Biochemist: The target is the 3-hydroxyacyl-[acyl-carrier-protein] dehydratase FabZ from Brucella abortus: MSDDNQTKLEAADIQALLAVLPHRYPFLLIDRIVDIDGDVSATGIKNVTINEPHFTGHFPENPIMPGVLIVEAMAQTAGAISLLQRKTGRPGVVYFMTIDNAKFRRPVVPGDRLLLYVKKIKQRANISKYECVAEVDGVKVAEAEVAAMISVADENL

The starting nanobody, numbered sequentially rather than by an antibody scheme, is: QLQLVESGGGLVQAGGSMRLSCAASRNIKNYSMGWHRQAPGKQRELVAKIRSSFTIYADSVKGRFTISRDNTKNTVYLQMNSLKVEDTAVYYCAAYDPTDDDSYWGQGTQVTVSS

Computed backbone of the complex, before any changes:
Amino acid sequence: MSDDNQTKLEAADIQALLAVLPHRYPFLLIDRIVDIDGDVSATGIKNVTINEPHFTGHFPENPIMPGVLIVEAMAQTAGAISLLQRKTGRPGVVYFMTIDNAKFRRPVVPGDRLLLYVKKIKQRANISKYECVAEVDGVKVAEAEVAAMISVADENL
Amino acid sequence: QLQLVESGGGLVQAGGSMRLSCAASRNIKNYSMGWHRQAPGKQRELVAKIRSSFTIYADSVKGRFTISRDNTKNTVYLQMNSLKVEDTAVYYCAAYDPTDDDSYWGQGTQVTVSS
């Protein structure tokens, strides 16, 4: 008899992310993923800090997280839950196929805690499309739809 | 510690409708709220989830069930339409707080759909 009615929802800490994602410093942007439901949905977490290298150039005297890196963080969240689900024992490669309907609504700055909601909306073979929303303090700061291909050596190509 | 109490379950004929409610003991604005169900002899499965306005549905209930919430009443709802016998289960309200990495569950409410 399992205690399913008291089961904690699935989460992935940084060690789990390092095990499934190929990204590393300075391009691994997410710190952990929580509220994981298979490869269908999850919430990524990024703590935005002044120590990140892109702030040296974006912008000197006015640090603002580049919007494209917010989209990248949302994509890393979606890619991570896809890779966690596969459990192949082989490294995957994640390629962007498309980024659609991207909107950036508020600046994201050092000190912000960025929540990255991803929801799978389509899948065909090794291509998955996710609807993604980023929030800070309960306010939407960005959104996009991302499609990515996860490819391994002996999949059907 | 968040307390969740489900209500609104009962017996309903196939094709009918039913609305479940989940009352929370405190503000749920920043929680991921959801409904899960467990039929006899089956594993618990996600039915619907809501965070802000972002919703997820199990394929088996898409188009028939709607999750919603009223943050002023700290309440989450599940509107179930076009009910089928296979929807018979105990329905559980669940909440996840990403700030504390904690999950909370209600005690469940029985939904029985008769043919």

Structural biologist: Every structure and outcome here is predicted, and none rests on measurement.

Biochemist: Does F54R weaken or strengthen the binder's grip?

Structural biologist: It weakens the predicted grip, so the starting design remains our baseline. An aromatic ring in CDR2 gives way to a positive charge, but neither version docks reliably, so contacts can't explain the loss.

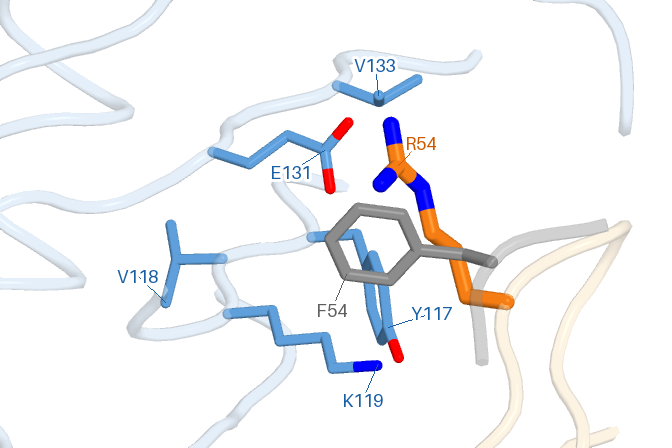
F54R, with the old side chain gray, the new one orange, and target residues including Tyr117, Lys119 and Val133 blue. Only one of the repeated predictions is pictured each time, with dashes for its possible hydrogen bonds; the description keeps to bonds found in a majority of the models.

Biochemist: Verdict on S103W?

Structural biologist: Neutral in the prediction, and not kept. With either a small serine or a bulky tryptophan at this CDR3 position, the binder's placement is uncertain.

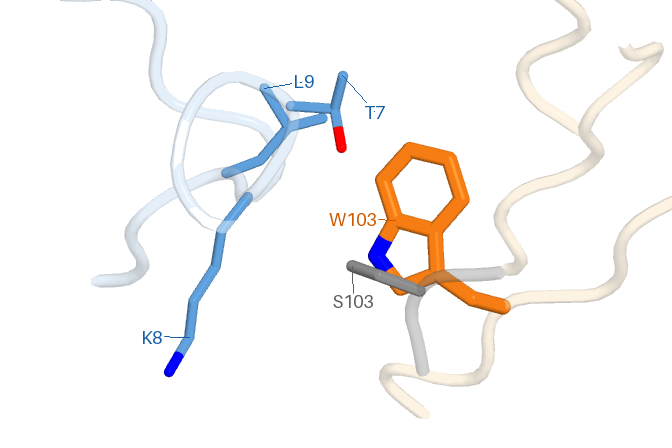
S103W with target residues Thr7, Lys8 and Leu9.

Biochemist: Will the target be bound less tightly after Y96H?

Structural biologist: Yes, less tightly, as modelled, so Tyr96 stays in CDR3. Histidine offers a smaller, more polar ring, but without a dependable pose I can't identify a lost contact.

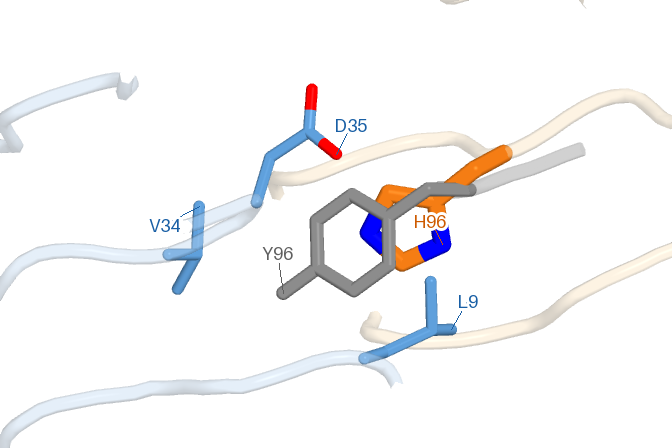
Y96H with target residues Leu9, Val34 and Asp35.

Biochemist: Does S32K/P98K damage the interface?

Structural biologist: Yes, binding is expected to suffer, and both mutations are dropped. They add lysines to CDR1 and CDR3, but the docking remains unresolved and neither can be blamed individually.

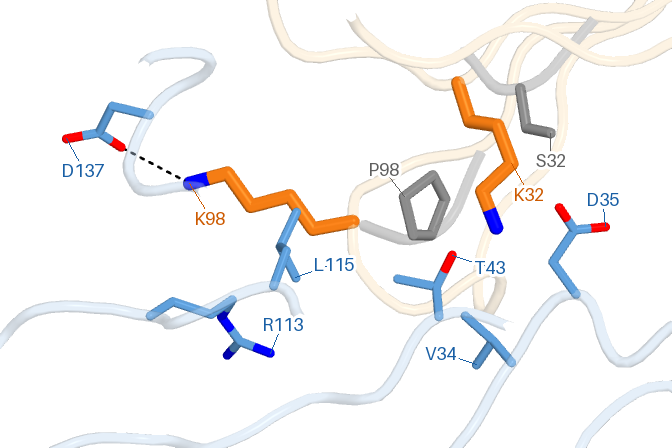
S32K/P98K with target residues including Asp35, Arg113 and Leu115.

Biochemist: Does S103R push affinity up or down?

Structural biologist: Up, by prediction, and this becomes the baseline. The binder now adopts a defined pose. Its Arg103 rests against the target's Glu10, forms salt bridges with Glu10, Asp35 and Asp37, and hydrogen-bonds to the Ile36 backbone. Since tryptophan makes no difference here, I infer that this acidic patch rewards positive charge more than bulk.

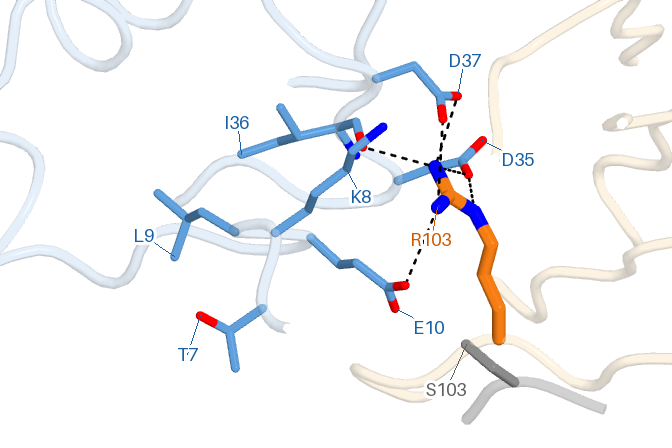
S103R with target residues including Glu10, Asp35, Ile36 and Asp37.

Biochemist: Is the grip weaker or stronger with S52N/Y96F/D101E?

Structural biologist: Stronger in the model, and all three carry forward. In CDR3, Glu101 keeps aspartate's salt bridge to target Arg32, adds one to Arg113 and contacts Val34, plausibly through its longer reach. Binder Asn52 preserves the hydrogen bond to target Glu135, and Phe96 lies against target Val34 and Asp35 as tyrosine does. Binder Arg103 loses its Glu10 salt bridge and its bond to the target's Ile36 backbone. No mutation is isolated, so the gain belongs to the group.

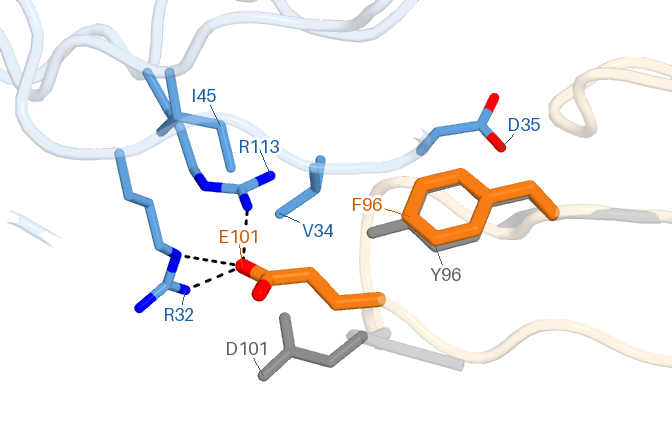
Y96F and D101E, with the old binder laid onto the new pose and target residues including Arg32, Val34 and Arg113.

Biochemist: Your verdict on I56H/F96H?

Structural biologist: Strongly detrimental to predicted binding, so the baseline stands. In CDR2, His56 keeps target Ser41 but exchanges Lys119 for Val40, while binder His96 keeps target Asp35 but exchanges Val34 for Leu9. The pose shifts. Despite some new contacts, binder Lys49 loses its salt bridge to target Asp37, and Glu101 loses target Arg113 and Val34. Histidine may be too polar for these packing positions, which would fit Y96H too.

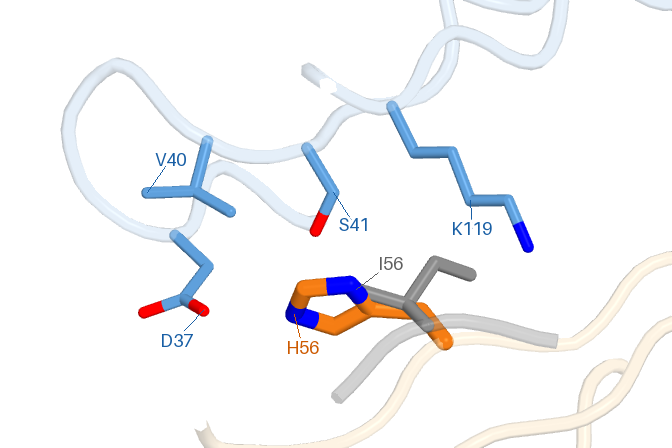
I56H with target residues Asp37, Val40, Ser41 and Lys119.

Biochemist: Is the target held less tightly after R51H/R103N?

Structural biologist: Yes, far less tightly in the prediction, and the pair is rejected. In the baseline, Arg51 of CDR2 lies against target Tyr117, hydrogen-bonds to it and pairs with Glu135, while binder Arg103 pairs with target Asp35. With shorter, largely neutral replacements, no reliable pose remains. Probably one or both arginines help anchor the binder.

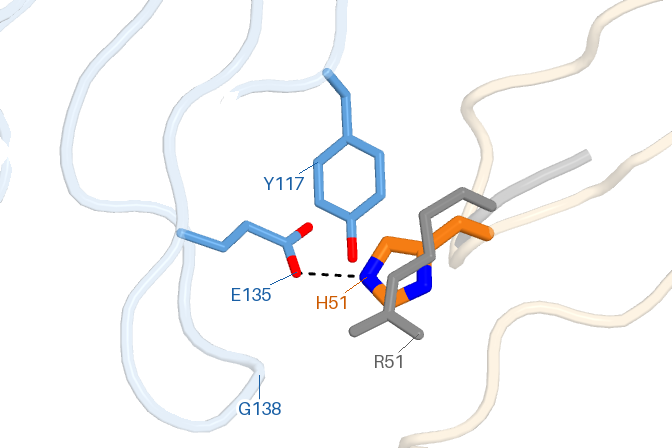
R51H with target residues Tyr117, Glu135 and Gly138.

Biochemist: Can you tell me whether D100V/E101Y/R103W damages the interface?

Structural biologist: Yes, computed binding suffers badly, so none is kept. Binder Asp100 has no consistent partner, but Glu101 pairs with target Arg32 and Arg113, and Arg103 with target Asp35. Aromatic rings can't reproduce those salt bridges, which may be why this design no longer docks convincingly.

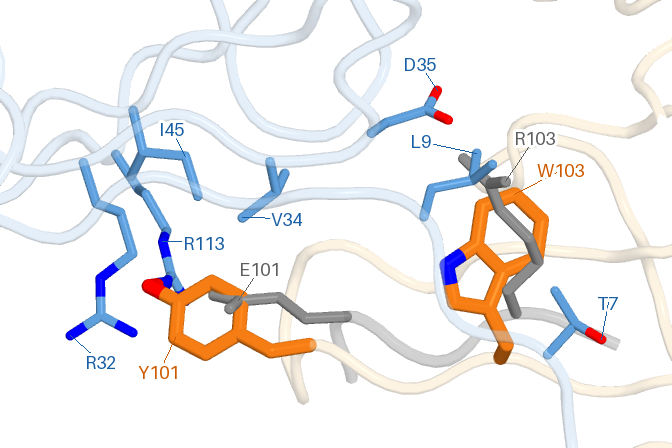
E101Y and R103W with target residues including Arg32, Asp35 and Arg113.

Biochemist: Which way does N52K move affinity?

Structural biologist: Neither direction, it seems from the prediction, so Asn52 stays. Lysine turns the hydrogen bond with target Glu135 into a salt bridge and reaches the Gly138 backbone, while framework Gln43 gains contacts with target Asn5 and Gln6. However, binder Phe54, Ile56 and Glu101 lose packing against target Val118, Ser41 and Val34, respectively. The gains and losses may cancel.

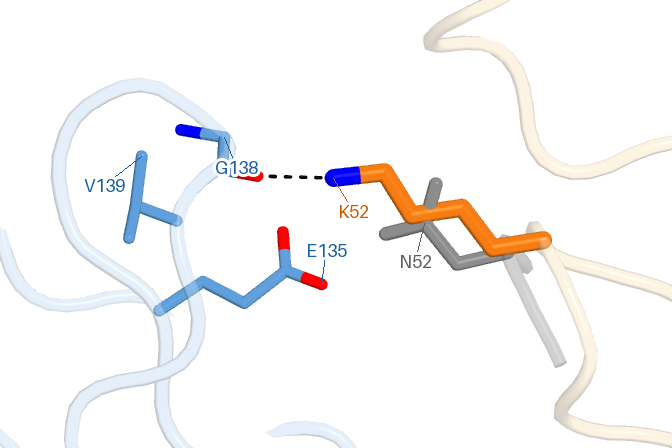
N52K with target residues Glu135, Gly138 and Val139.

Biochemist: Does K49H/R51N/E101N loosen or tighten the grip?

Structural biologist: It greatly loosens the modelled grip, and the baseline is unchanged. Lys49 of CDR2 forms salt bridges with target Asp35 and Asp37 and hydrogen-bonds to Ser41 and the Asp35 backbone, whereas histidine reaches only Asp35. Binder Asn51 still touches target Tyr117 but lacks arginine's hydrogen bond to it and the Glu135 salt bridge. Binder Asn101 manages only a hydrogen bond to target Arg32. Losing charge pairs at all three positions probably outweighs the contacts gained nearby.

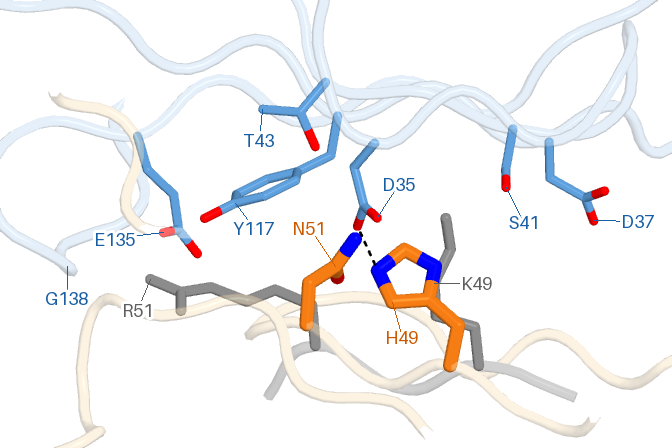
K49H and R51N with target residues including Asp35, Asp37, Tyr117 and Glu135.

Biochemist: Verdict on T55I/T99Q?

Structural biologist: Beneficial, as predicted, and both join the baseline. Their own contacts don't explain it: binder residue 55 bonds to target Lys119 through its backbone either way, and residue 99 still only grazes target Arg113. The effect may be indirect, since binder Glu101 now meets target Ile45, and Arg103 gains packing against target Asp35 and a hydrogen bond to its backbone.

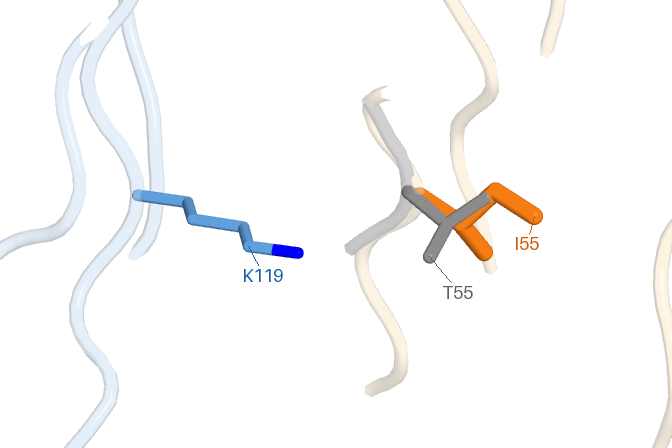
T55I with target residue Lys119.

Biochemist: Will binding be less tight after S32T/S53D/I56V?

Structural biologist: No, it is predicted to be tighter, making this the baseline. In CDR2, Ser53 has no steady partner, whereas Asp53 forms a salt bridge with target Lys140. Binder Val56 retains isoleucine's packing against target Ser41 and Lys119, and Thr32, like serine, just brushes target Asp35 and Tyr117. Binder Phe54 gains contact with target Cys132, while Arg103 gives up its added contacts with target Asp35 and a salt bridge to Asp37. The new charge pair is a plausible contributor, though it isn't tested alone.

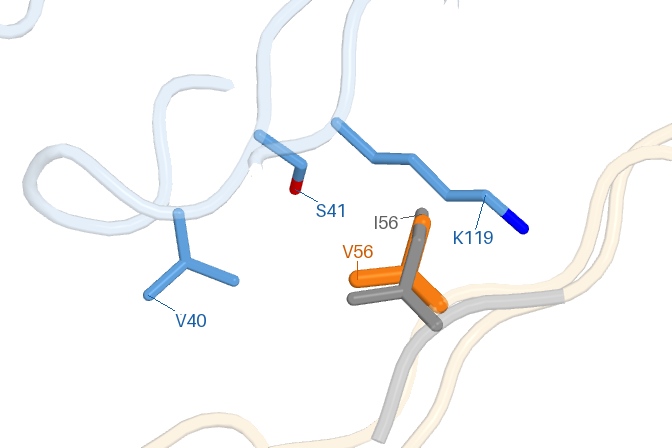
I56V with target residues Val40, Ser41 and Lys119.

Biochemist: Does F96I send affinity up or down?

Structural biologist: Down, in the model, so Phe96 stays. Isoleucine still touches target Asp35 but trades Val34 for Leu9, as histidine does. Binder Phe54 loses target Cys132, and new framework contacts with target Lys8 apparently don't compensate. I infer that position 96 prefers a six-membered aromatic ring, and that hydrophobicity alone is insufficient.

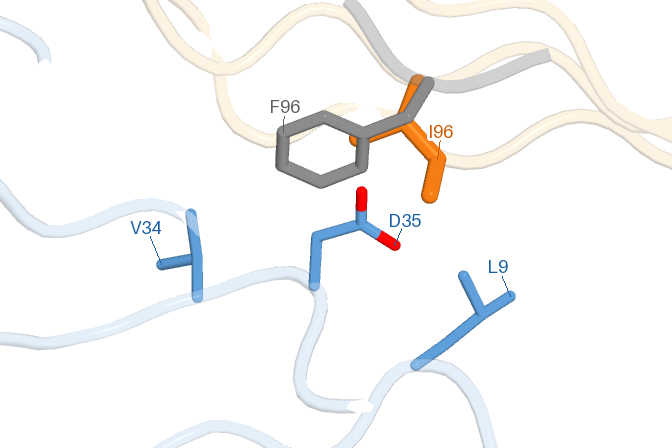
F96I with target residues Leu9, Val34 and Asp35.

Biochemist: Which design is best overall?

Structural biologist: The one carrying S32T/S52N/S53D/T55I/I56V/Y96F/T99Q/D101E/S103R. It has a confidently modelled interface and is predicted to bind far better than the start: QLQLVESGGGLVQAGGSMRLSCAASRNIKNYTMGWHRQAPGKQRELVAKIRNDFIVYADSVKGRFTISRDNTKNTVYLQMNSLKVEDTAVYYCAAFDPQDEDRYWGQGTQVTVSS

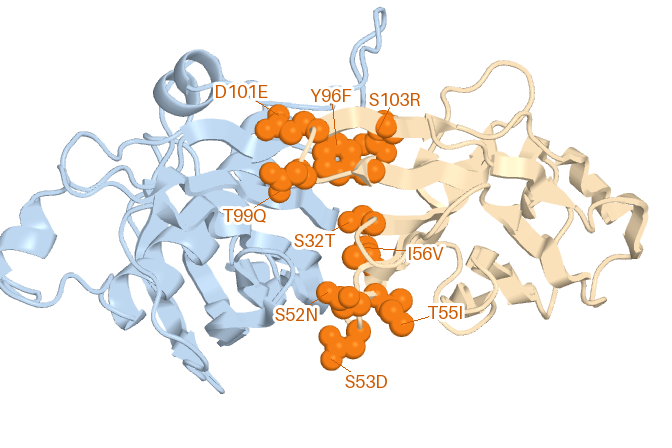
The whole final complex, with the target pale blue, the binder pale orange and side chains that differ from the start as orange spheres.

Biochemist: So what does this target want from a binder?

Structural biologist: The predictions favor matched charges across its strands and neighboring loops, supplied mainly by CDR2 and CDR3. Long, positive binder side chains meet the target's acids: Lys49 with Asp35 and Asp37, Arg51 with Glu135, and Arg103 with Asp35. Binder acids meet the target's basic residues: Glu101 with Arg32 and Arg113, and Asp53 with Lys140.

For packing, they favor binder Phe54 across the target strands bearing Tyr117 and Val133, Phe96 against target Val34, and an aliphatic residue at 56 beside target Ser41 and Lys119. They disfavor arginine at binder position 54, histidine or isoleucine at 96, and replacing several salt-bridging residues together with neutral ones, whether small or aromatic.